# Editing a nanobody against a calcium-binding protein

The target is a calcium-binding protein from Actinomadura physcomitrii, possibly a single domain of it.

Target sequence: MAGLSDAELDALVEQATVDAYDEHEQLIGFHCMLEEHLAVPFLTSILGVEVTVTQLDLSDGGGIVAICTRGKHRQAIGILDLPLPTPPPVGAEWIHAYRRWAP

Starting nanobody, numbered sequentially along the chain: QVQLVESGGGLVQPGGSLRLSCAASGSLESFNAVGWYRQAPGEQRESVASMYKNHPDQYADSVKGRFTISRDNAKNTVALQMNSLKPEDTAVYYCHAFISPSDDDDEYWGQGTQVTVSS

Co-folded model of the target and the binder:
């Protein structure tokens, strides 16, 4: 999982963007791949606080966000800003592919 | 509210085996994920093994080949078979269950069971 080559990441980018002709369609492609492959829920730590990532969503400003919860509190955090746990969740390679594609 | 109760922890020598069990008061078939986490003193809680409704079972790299997660829907339990135990497996083990994403509290934790691997 960790340490995918540039070629392996490019292959994932191509797969996520198949039949997608502009950046918006390509973003939707990544959202679809992440929804399918990223295993949620998973725990991670933000500034020393344990949170549960429960789902993904598209932000109004463009970009994929992780919905993070702790008790009654809920916050959307850009998935590229999310610290990943060790070991990373199944499907995390799609986060790395998304990072490679993102402007 | 669902309650999760772990059992099966204890003291075991290196190389030994233990089987943890998690009994749930609600139906485990309705959960999107059920699994086991562990926490050693001074460390953050880490994933050990999880069953997902829509993904293959997931194991920490450190336990692959040694631990097996399983579910008995008739008994409403999730088990963790732990073989070839090592001192680094020493931790409190927690059962965890999650029902589909929502604004409600759909995440449940057990109270934990201590596993100690020591000569």
């Amino acid at each position: 999982m960790a340490g995918l080559s540039d070629a392996e990441l490019d292959a994932l980018v191509e797969q996520a963007t198949v039949d997608a002709y502009d950046e918006h369609e390509q973003l939707i492609g990544f959202h679809c791949m992440l929804e399918e492959h990223l295993a949620v829920p998973f725990l991670t730590s933000i500034l020393g606080v344990e949170v549960t990532v429960t789902q993904l969503d598209l932000s109004d400003g463009g970009g994929i966000v992780a919905i993070c919860t702790r008790g009654k509190h809920r916050q959307a955090i850009g998935i590229l800003d999310l610290p990943l746990p060790t070991p990373p969740p199944v499907g995390a390679e799609w986060i790395h592919a998304y990072r490679r594609w993102a402007p | 509210q669902v309650q999760l109760v772990e059992s099966g922890g204890g003291l075991v020598q290196p190389g030994g085996s233990l089987r943890l069990s998690c009994a749930a008061s609600g139906s485990l078939e309705s959960f999107n994920a059920v699994g086991w986490y562990r926490q050693a003193p001074g460390e953050q809680r880490e994933s050990v093994a999880s069953m997902y409704k829509n993904h293959p079972d997931q194991y920490a790299d450190s336990v692959k080949g040694r631990f097996t997660i399983s579910r008995d829907n008739a008994k409403n339990t999730v088990a963790l078979q732990m073989n070839s135990l090592k001192p680094e497996d020493t931790a409190v083990y927690y059962c965890h269950a999650f029902i589909s994403p929502s604004d409600d509290d759909d995440e449940y934790w057990g109270q934990g069971t201590q596993v100690t691997v020591s000569s």

Every structure and binding effect here is a model's prediction, not a measurement.

## Mutant 1

Problem: The nanobody's edits are histidine 55 to phenylalanine, glutamine 58 to asparagine and phenylalanine 98 to leucine. In CDR2, His55 rests against target His37 and Ala39, and Gln58 against target Val90. In CDR3, Phe98 touches target Pro41 and Thr54. What happens?

Solution: The combination is predicted to be very damaging. No reliable pose emerges, so no single edit can be blamed.

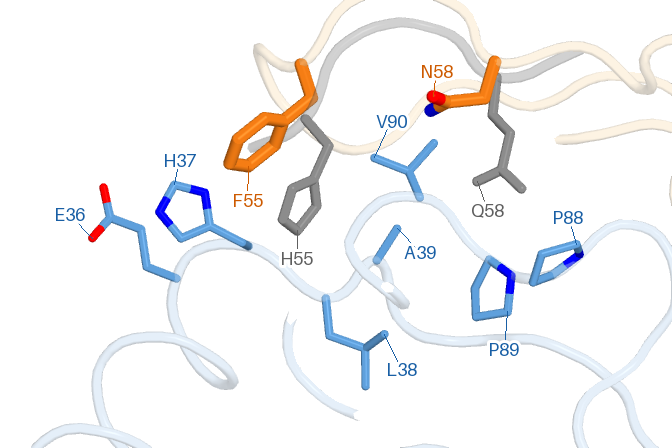
Histidine 55 to phenylalanine and glutamine 58 to asparagine near target His37, Ala39 and Val90, with old side chains gray, new ones orange and target residues blue. Dashes in these pictures mark polar contacts in a single prediction; a bond that most other predictions lack is treated as absent in the text.

## Mutant 2

Problem: Histidine 55 to phenylalanine, beside target His37 and Ala39, joins serine 100 to glutamine and aspartate 105 to valine, at CDR3 positions without steady contacts. How does this fare?

Solution: It scores far below the working design, and its placement is uncertain. Phenylalanine lacks histidine's hydrogen-bonding nitrogens, which may matter here.

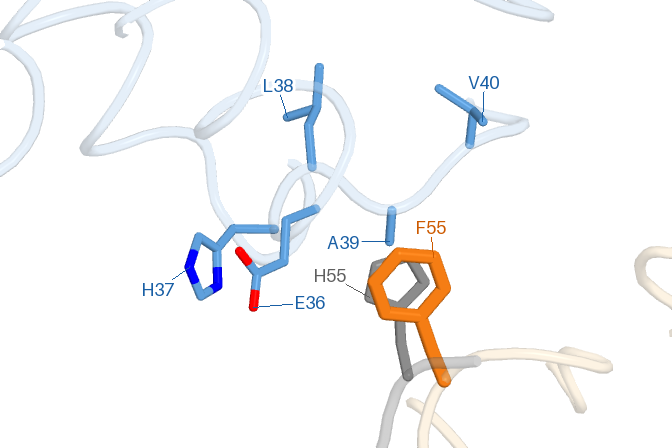
Histidine 55 to phenylalanine beside target His37 and Ala39.

## Mutant 3

Problem: The edits are tyrosine 52 to phenylalanine, proline 101 to alanine and glutamate 107 to glutamine. Tyr52 lies against target Ala39 and Val40 and hydrogen-bonds to the Pro41 backbone. Pro101 touches target Gln55, and Glu107 hydrogen-bonds to target Thr52. What follows?

Solution: The modelled interaction gets much weaker, with no dependable pose. Losing the tyrosine hydroxyl, the likely hydrogen-bond donor, may contribute.

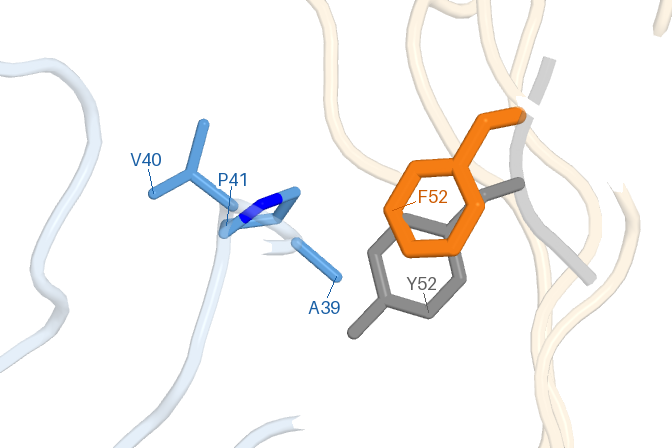
Tyrosine 52 to phenylalanine beside target Ala39, Val40 and Pro41.

## Mutant 4

Problem: His96 only grazes target Pro41, and Asp103 target Arg74. What do histidine 96 to valine and aspartate 103 to glutamine do?

Solution: They are expected to reduce affinity. Neither new residue holds a contact. The binder's Asn32 gains a hydrogen bond to the target Val40 backbone and its Ala60 meets target Pro87, while Phe98 moves from target Thr54 to Thr52, displacing the packing of Glu107. These mixed changes don't explain the loss.

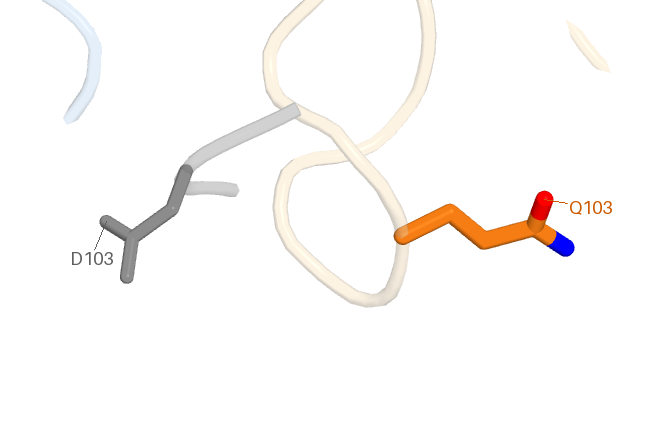
Aspartate 103 to glutamine, with no target residue close enough to draw.

## Mutant 5

Problem: Ala33 in CDR1 touches target Pro41, and Pro101 touches target Gln55. What comes of alanine 33 to methionine with proline 101 to alanine?

Solution: The pair is predicted to be tolerated, without a gain, so the working design stays. Met33 still meets target Pro41, while Ala101 loses its contact, which is probably dispensable.

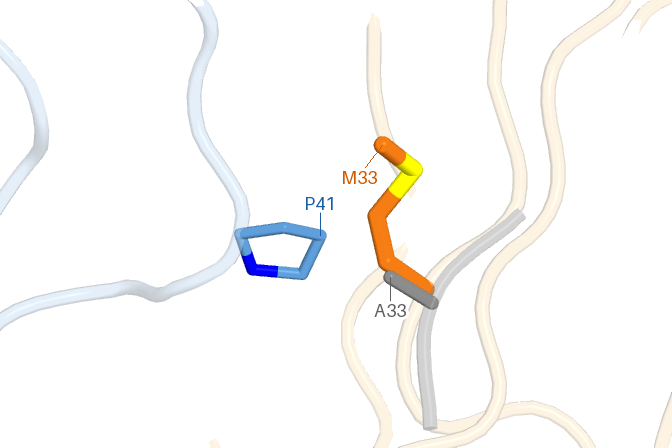
Alanine 33 to methionine beside target Pro41.

## Mutant 6

Problem: Asp105 has no steady partner, while Glu107 hydrogen-bonds to target Thr52 in a strand. How do aspartate 105 to valine and glutamate 107 to valine fare?

Solution: The mutant scores below the working design. Val105 just brushes target Gly71, and Pro101 leaves target Gln55. Val107 touches target Thr52 but cannot hydrogen-bond through its side chain, a plausible cost.

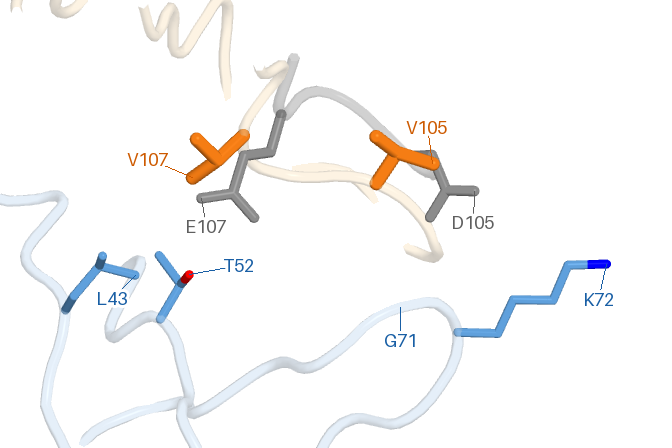
Glutamate 107 to valine and aspartate 105 to valine near target Thr52 and Gly71.

## Mutant 7

Problem: The edits are tyrosine 52 to isoleucine, phenylalanine 98 to tryptophan and aspartate 103 to tyrosine. Tyr52 and Phe98 both contact target Pro41, and Asp103 grazes target Arg74. What is the effect?

Solution: The set is predicted to be very harmful, leaving no trustworthy pose. Isoleucine cannot replace tyrosine's hydrogen bond, and tryptophan may crowd the site.

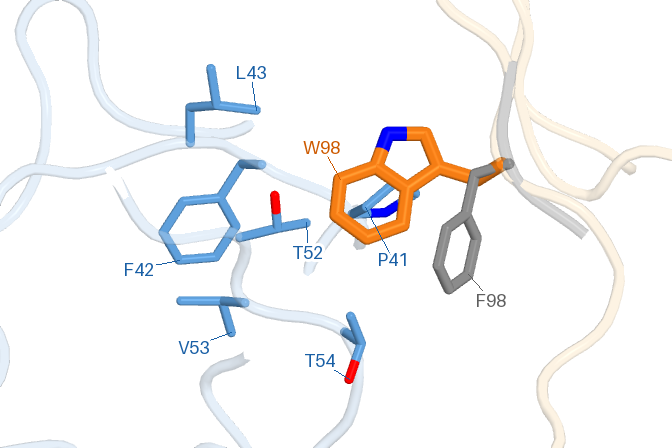
Phenylalanine 98 to tryptophan near target Pro41, Leu43 and Thr54.

## Mutant 8

Problem: Pro101 touches target Gln55, and Asp105 lacks a steady contact. What about proline 101 to threonine with aspartate 105 to valine?

Solution: The pair is predicted to be advantageous and enters the working design. The pose shifts. Thr101 has no steady partner, but Val105 settles on target Pro41 and Thr54, where a nonpolar side chain plausibly suits better than a charge. Valine did not sit there in mutant 6, so both edits may matter.

The binder's His55 gains a hydrogen bond to the target His37 backbone and reaches Val90, while its Gln58 meets target Pro87. Ala33, Gln44 and Phe98 let go of target Pro41, Ser45 and Thr54, respectively.

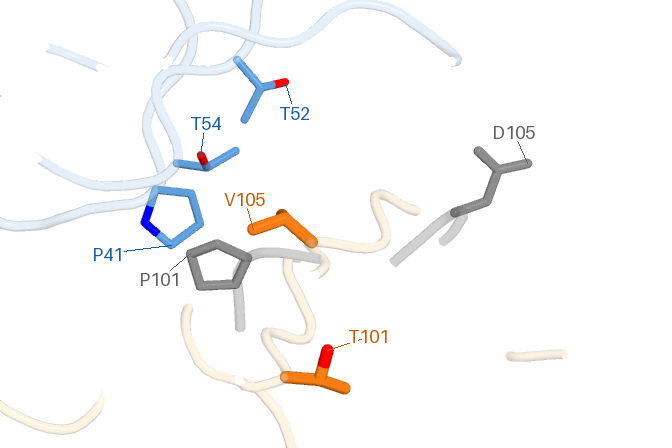
Aspartate 105 to valine and proline 101 to threonine, with target Pro41, Thr52 and Thr54.

## Mutant 9

Problem: The edits are alanine 33 to valine, histidine 55 to phenylalanine and glutamine 58 to asparagine. Ala33 now lacks a steady contact, while His55 and Gln58 hydrogen-bond to the backbones of target His37 and Pro88, respectively. What results?

Solution: Affinity is expected to drop sharply, and the model cannot settle on a pose. Losing histidine's polar ring is one possible cause.

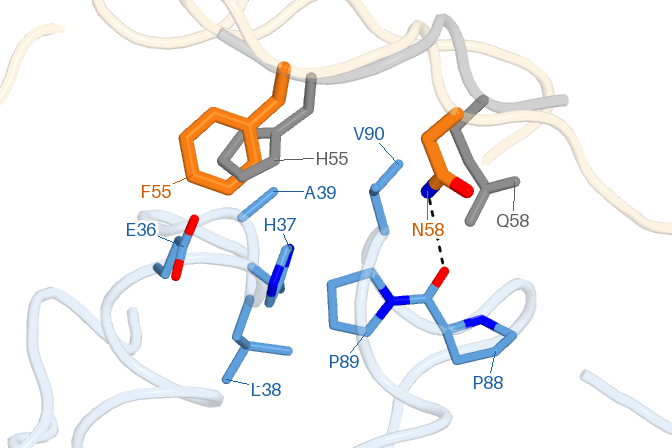
Histidine 55 to phenylalanine and glutamine 58 to asparagine near target His37, Pro88 and Val90.

## Mutant 10

Problem: Gln58 lies along target Pro87, Pro88 and Val90, Ser100 brushes target Pro41, and Asp103 has no steady partner. How do glutamine 58 to asparagine, serine 100 to glutamine and aspartate 103 to glycine fare?

Solution: They score far below the working design, without a reliable pose. Glycine might loosen CDR3, though nothing isolates it.

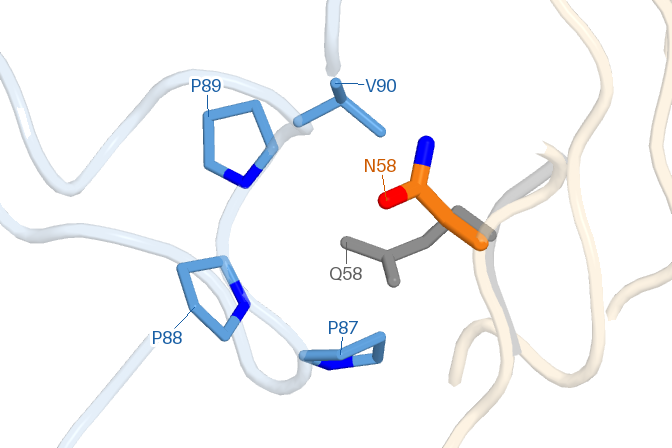
Glutamine 58 to asparagine beside target Pro87, Pro88 and Val90.

## Mutant 11

Problem: The edits are asparagine 32 to tryptophan, tyrosine 52 to arginine and glutamate 107 to methionine. Asn32 and Tyr52 touch target Pro41, and Glu107 now sits near the like charge of target Glu50. What happens?

Solution: The modelled interaction gets far weaker, and the pose is unresolved. Bulk and charge beside the target's nonpolar loop may outweigh any relief from repulsion.

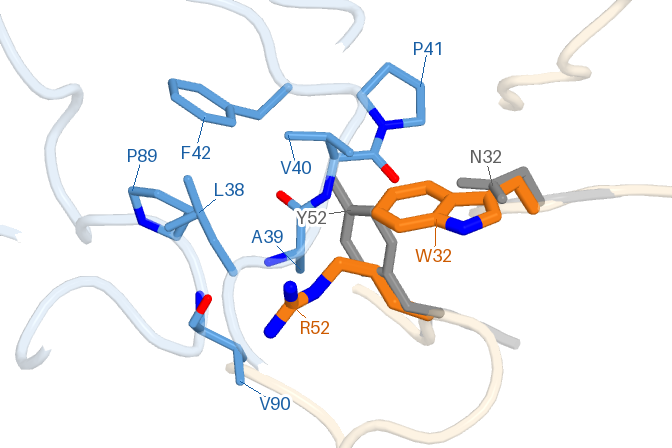
Tyrosine 52 to arginine and asparagine 32 to tryptophan near target Ala39, Val40 and Pro41.

## Mutant 12

Problem: Tyr52 contacts target Ala39 and Pro41, and Pro56 skims target Val90. What do tyrosine 52 to leucine and proline 56 to serine do?

Solution: They are predicted to be very damaging, with no convincing pose. Leucine offers no side-chain hydrogen bond, and serine may relax CDR2's shape.

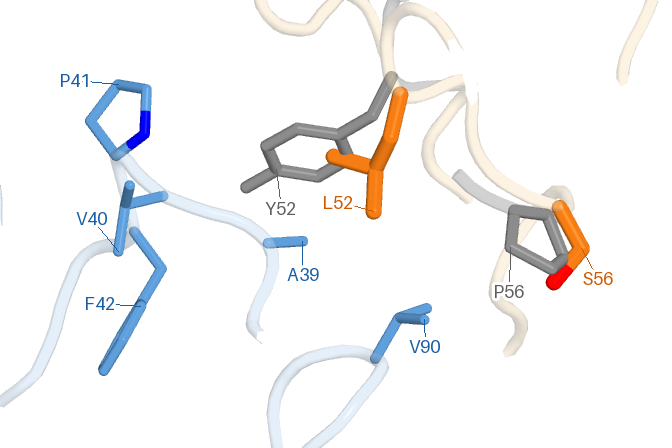
Tyrosine 52 to leucine and proline 56 to serine near target Pro41 and Val90.

## Mutant 13

Problem: Tyr52 and His55 hydrogen-bond to the backbones of target Pro41 and His37, respectively. What follows from tyrosine 52 to asparagine with histidine 55 to phenylalanine?

Solution: A large loss of affinity is expected, and placement is doubtful. Both backbone bonds are probably forfeited.

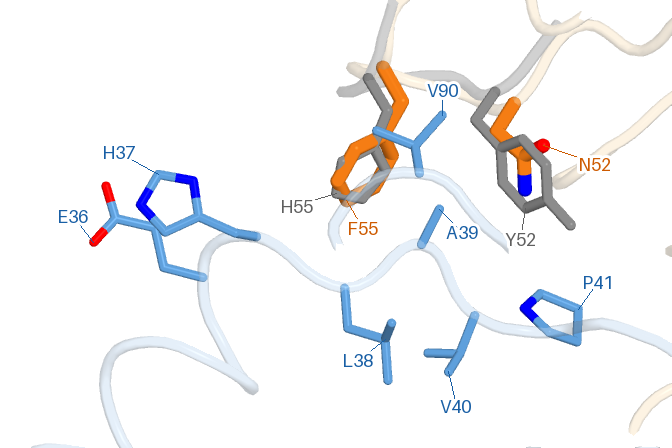
Histidine 55 to phenylalanine and tyrosine 52 to asparagine near target His37 and Pro41.

## Mutant 14

Problem: His55 touches target His37, Ala39 and Val90, while Asp103 holds no contact. How does histidine 55 to phenylalanine fare with aspartate 103 to glycine?

Solution: The pair is predicted to be very harmful, giving no firm pose. Each edit has appeared only in poorly scoring mutants, so either could be responsible.

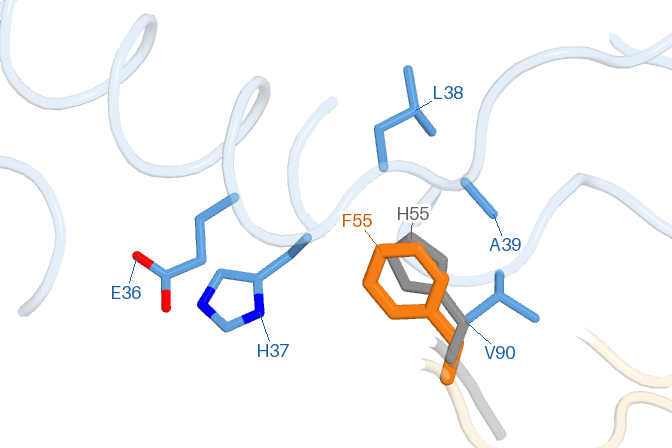
Histidine 55 to phenylalanine near target His37, Ala39 and Val90.

## Mutant 15

Problem: Tyr52 and Gln58 hydrogen-bond to the backbones of target Pro41 and Pro88, respectively. What comes of tyrosine 52 to asparagine with glutamine 58 to asparagine?

Solution: The modelled interaction gets weaker. Asn52 only brushes target Val40 and Pro41, and Asn58 target Val90. Both bonds disappear, perhaps because Asn52 is too short to hold CDR2 in place.

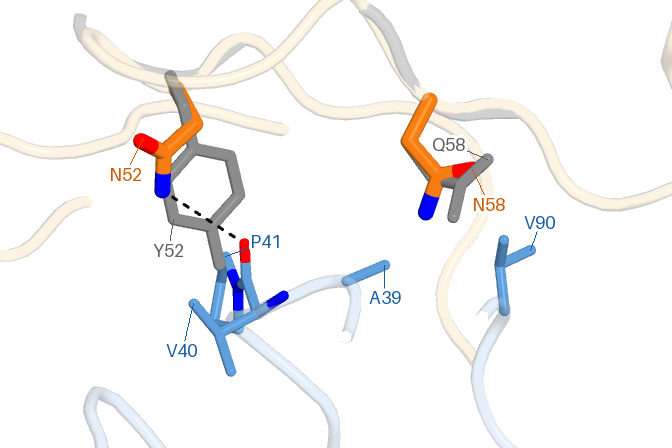
Glutamine 58 to asparagine and tyrosine 52 to asparagine near target Pro41 and Val90.

## Mutant 16

Problem: The edits are tyrosine 52 to serine, histidine 55 to lysine and tyrosine 59 to alanine. Tyr52 and His55 share target Ala39, and Tyr59 grazes target Pro87. What is the effect?

Solution: This scores far below the working design and yields no credible pose. Stripping CDR2 of these rings probably removes much of its packing surface.

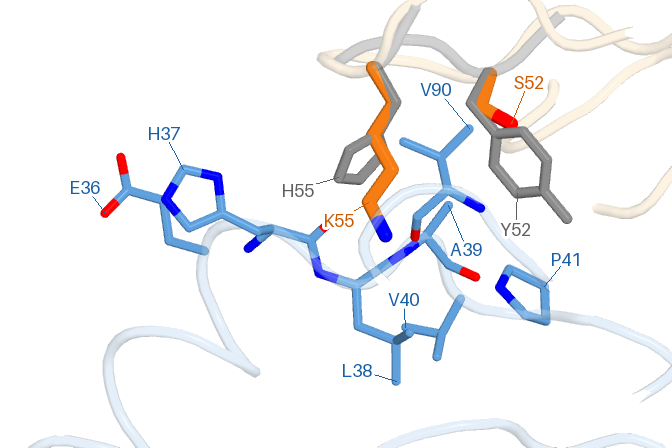
Histidine 55 to lysine and tyrosine 52 to serine near target His37, Ala39 and Pro41.

## Mutant 17

Problem: Gln58 hydrogen-bonds to the target Pro88 backbone, Ser100 brushes target Pro41, and Glu107 sits near target Glu50. How do glutamine 58 to asparagine, serine 100 to glutamine and glutamate 107 to asparagine fare?

Solution: They are expected to enhance affinity greatly, and all are kept. Asn58 retains the backbone bond and touches target Val90, while Gln100 has no steady contact. Asn107 hydrogen-bonds to target Thr52, which Val105 now also touches. Trading repulsion for a hydrogen bond is a likely benefit, but mutant 10, which shares the other edits, also altered Asp103, so Asn107's role is not isolated.

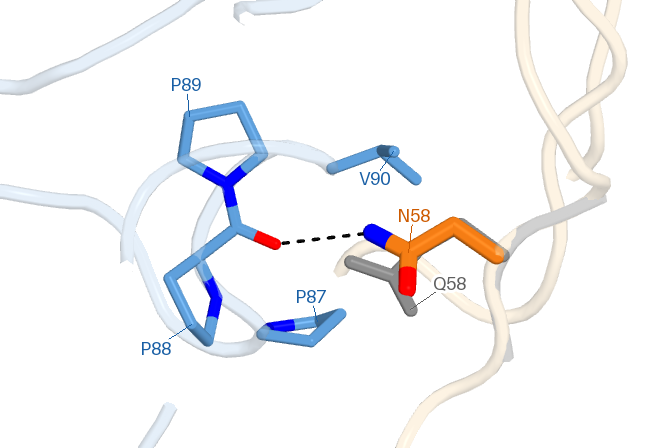
Glutamine 58 to asparagine beside target Pro88 and Val90.

## What the target wants

Mutant 17, which includes the edits of mutant 8, is the best design. It scores far above the start, with a confidently predicted interface.

Final sequence: QVQLVESGGGLVQPGGSLRLSCAASGSLESFNAVGWYRQAPGEQRESVASMYKNHPDNYADSVKGRFTISRDNAKNTVALQMNSLKPEDTAVYYCHAFIQTSDDVDNYWGQGTQVTVSS

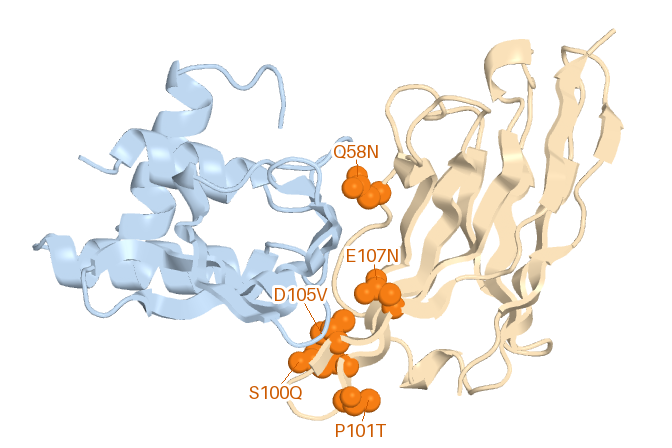
The final complex, with the target pale blue, the binder pale orange and side chains that differ from the start as orange spheres.

The predictions favor CDR2 side chains that both pack and hydrogen-bond to exposed target backbone: Tyr52 at target Pro41, His55 at target His37 and an amide at position 58 facing target Pro88. The binder's Pro56 adds packing on target Val90.

Along the target's strands and neighbouring Pro41, they favor nonpolar cover from the binder's Phe98 and Val105, with a neutral hydrogen-bonding residue at 107 facing target Thr52. In the framework, Tyr37 and Trp109 cover target Leu43, and Arg45 forms a salt bridge with target Glu50.

The predictions argue against negative charge near target Glu50 and against replacing the binder's Tyr52, His55, Phe98 or Asp103. Every mutant altering those residues scores lower, although always with other edits present.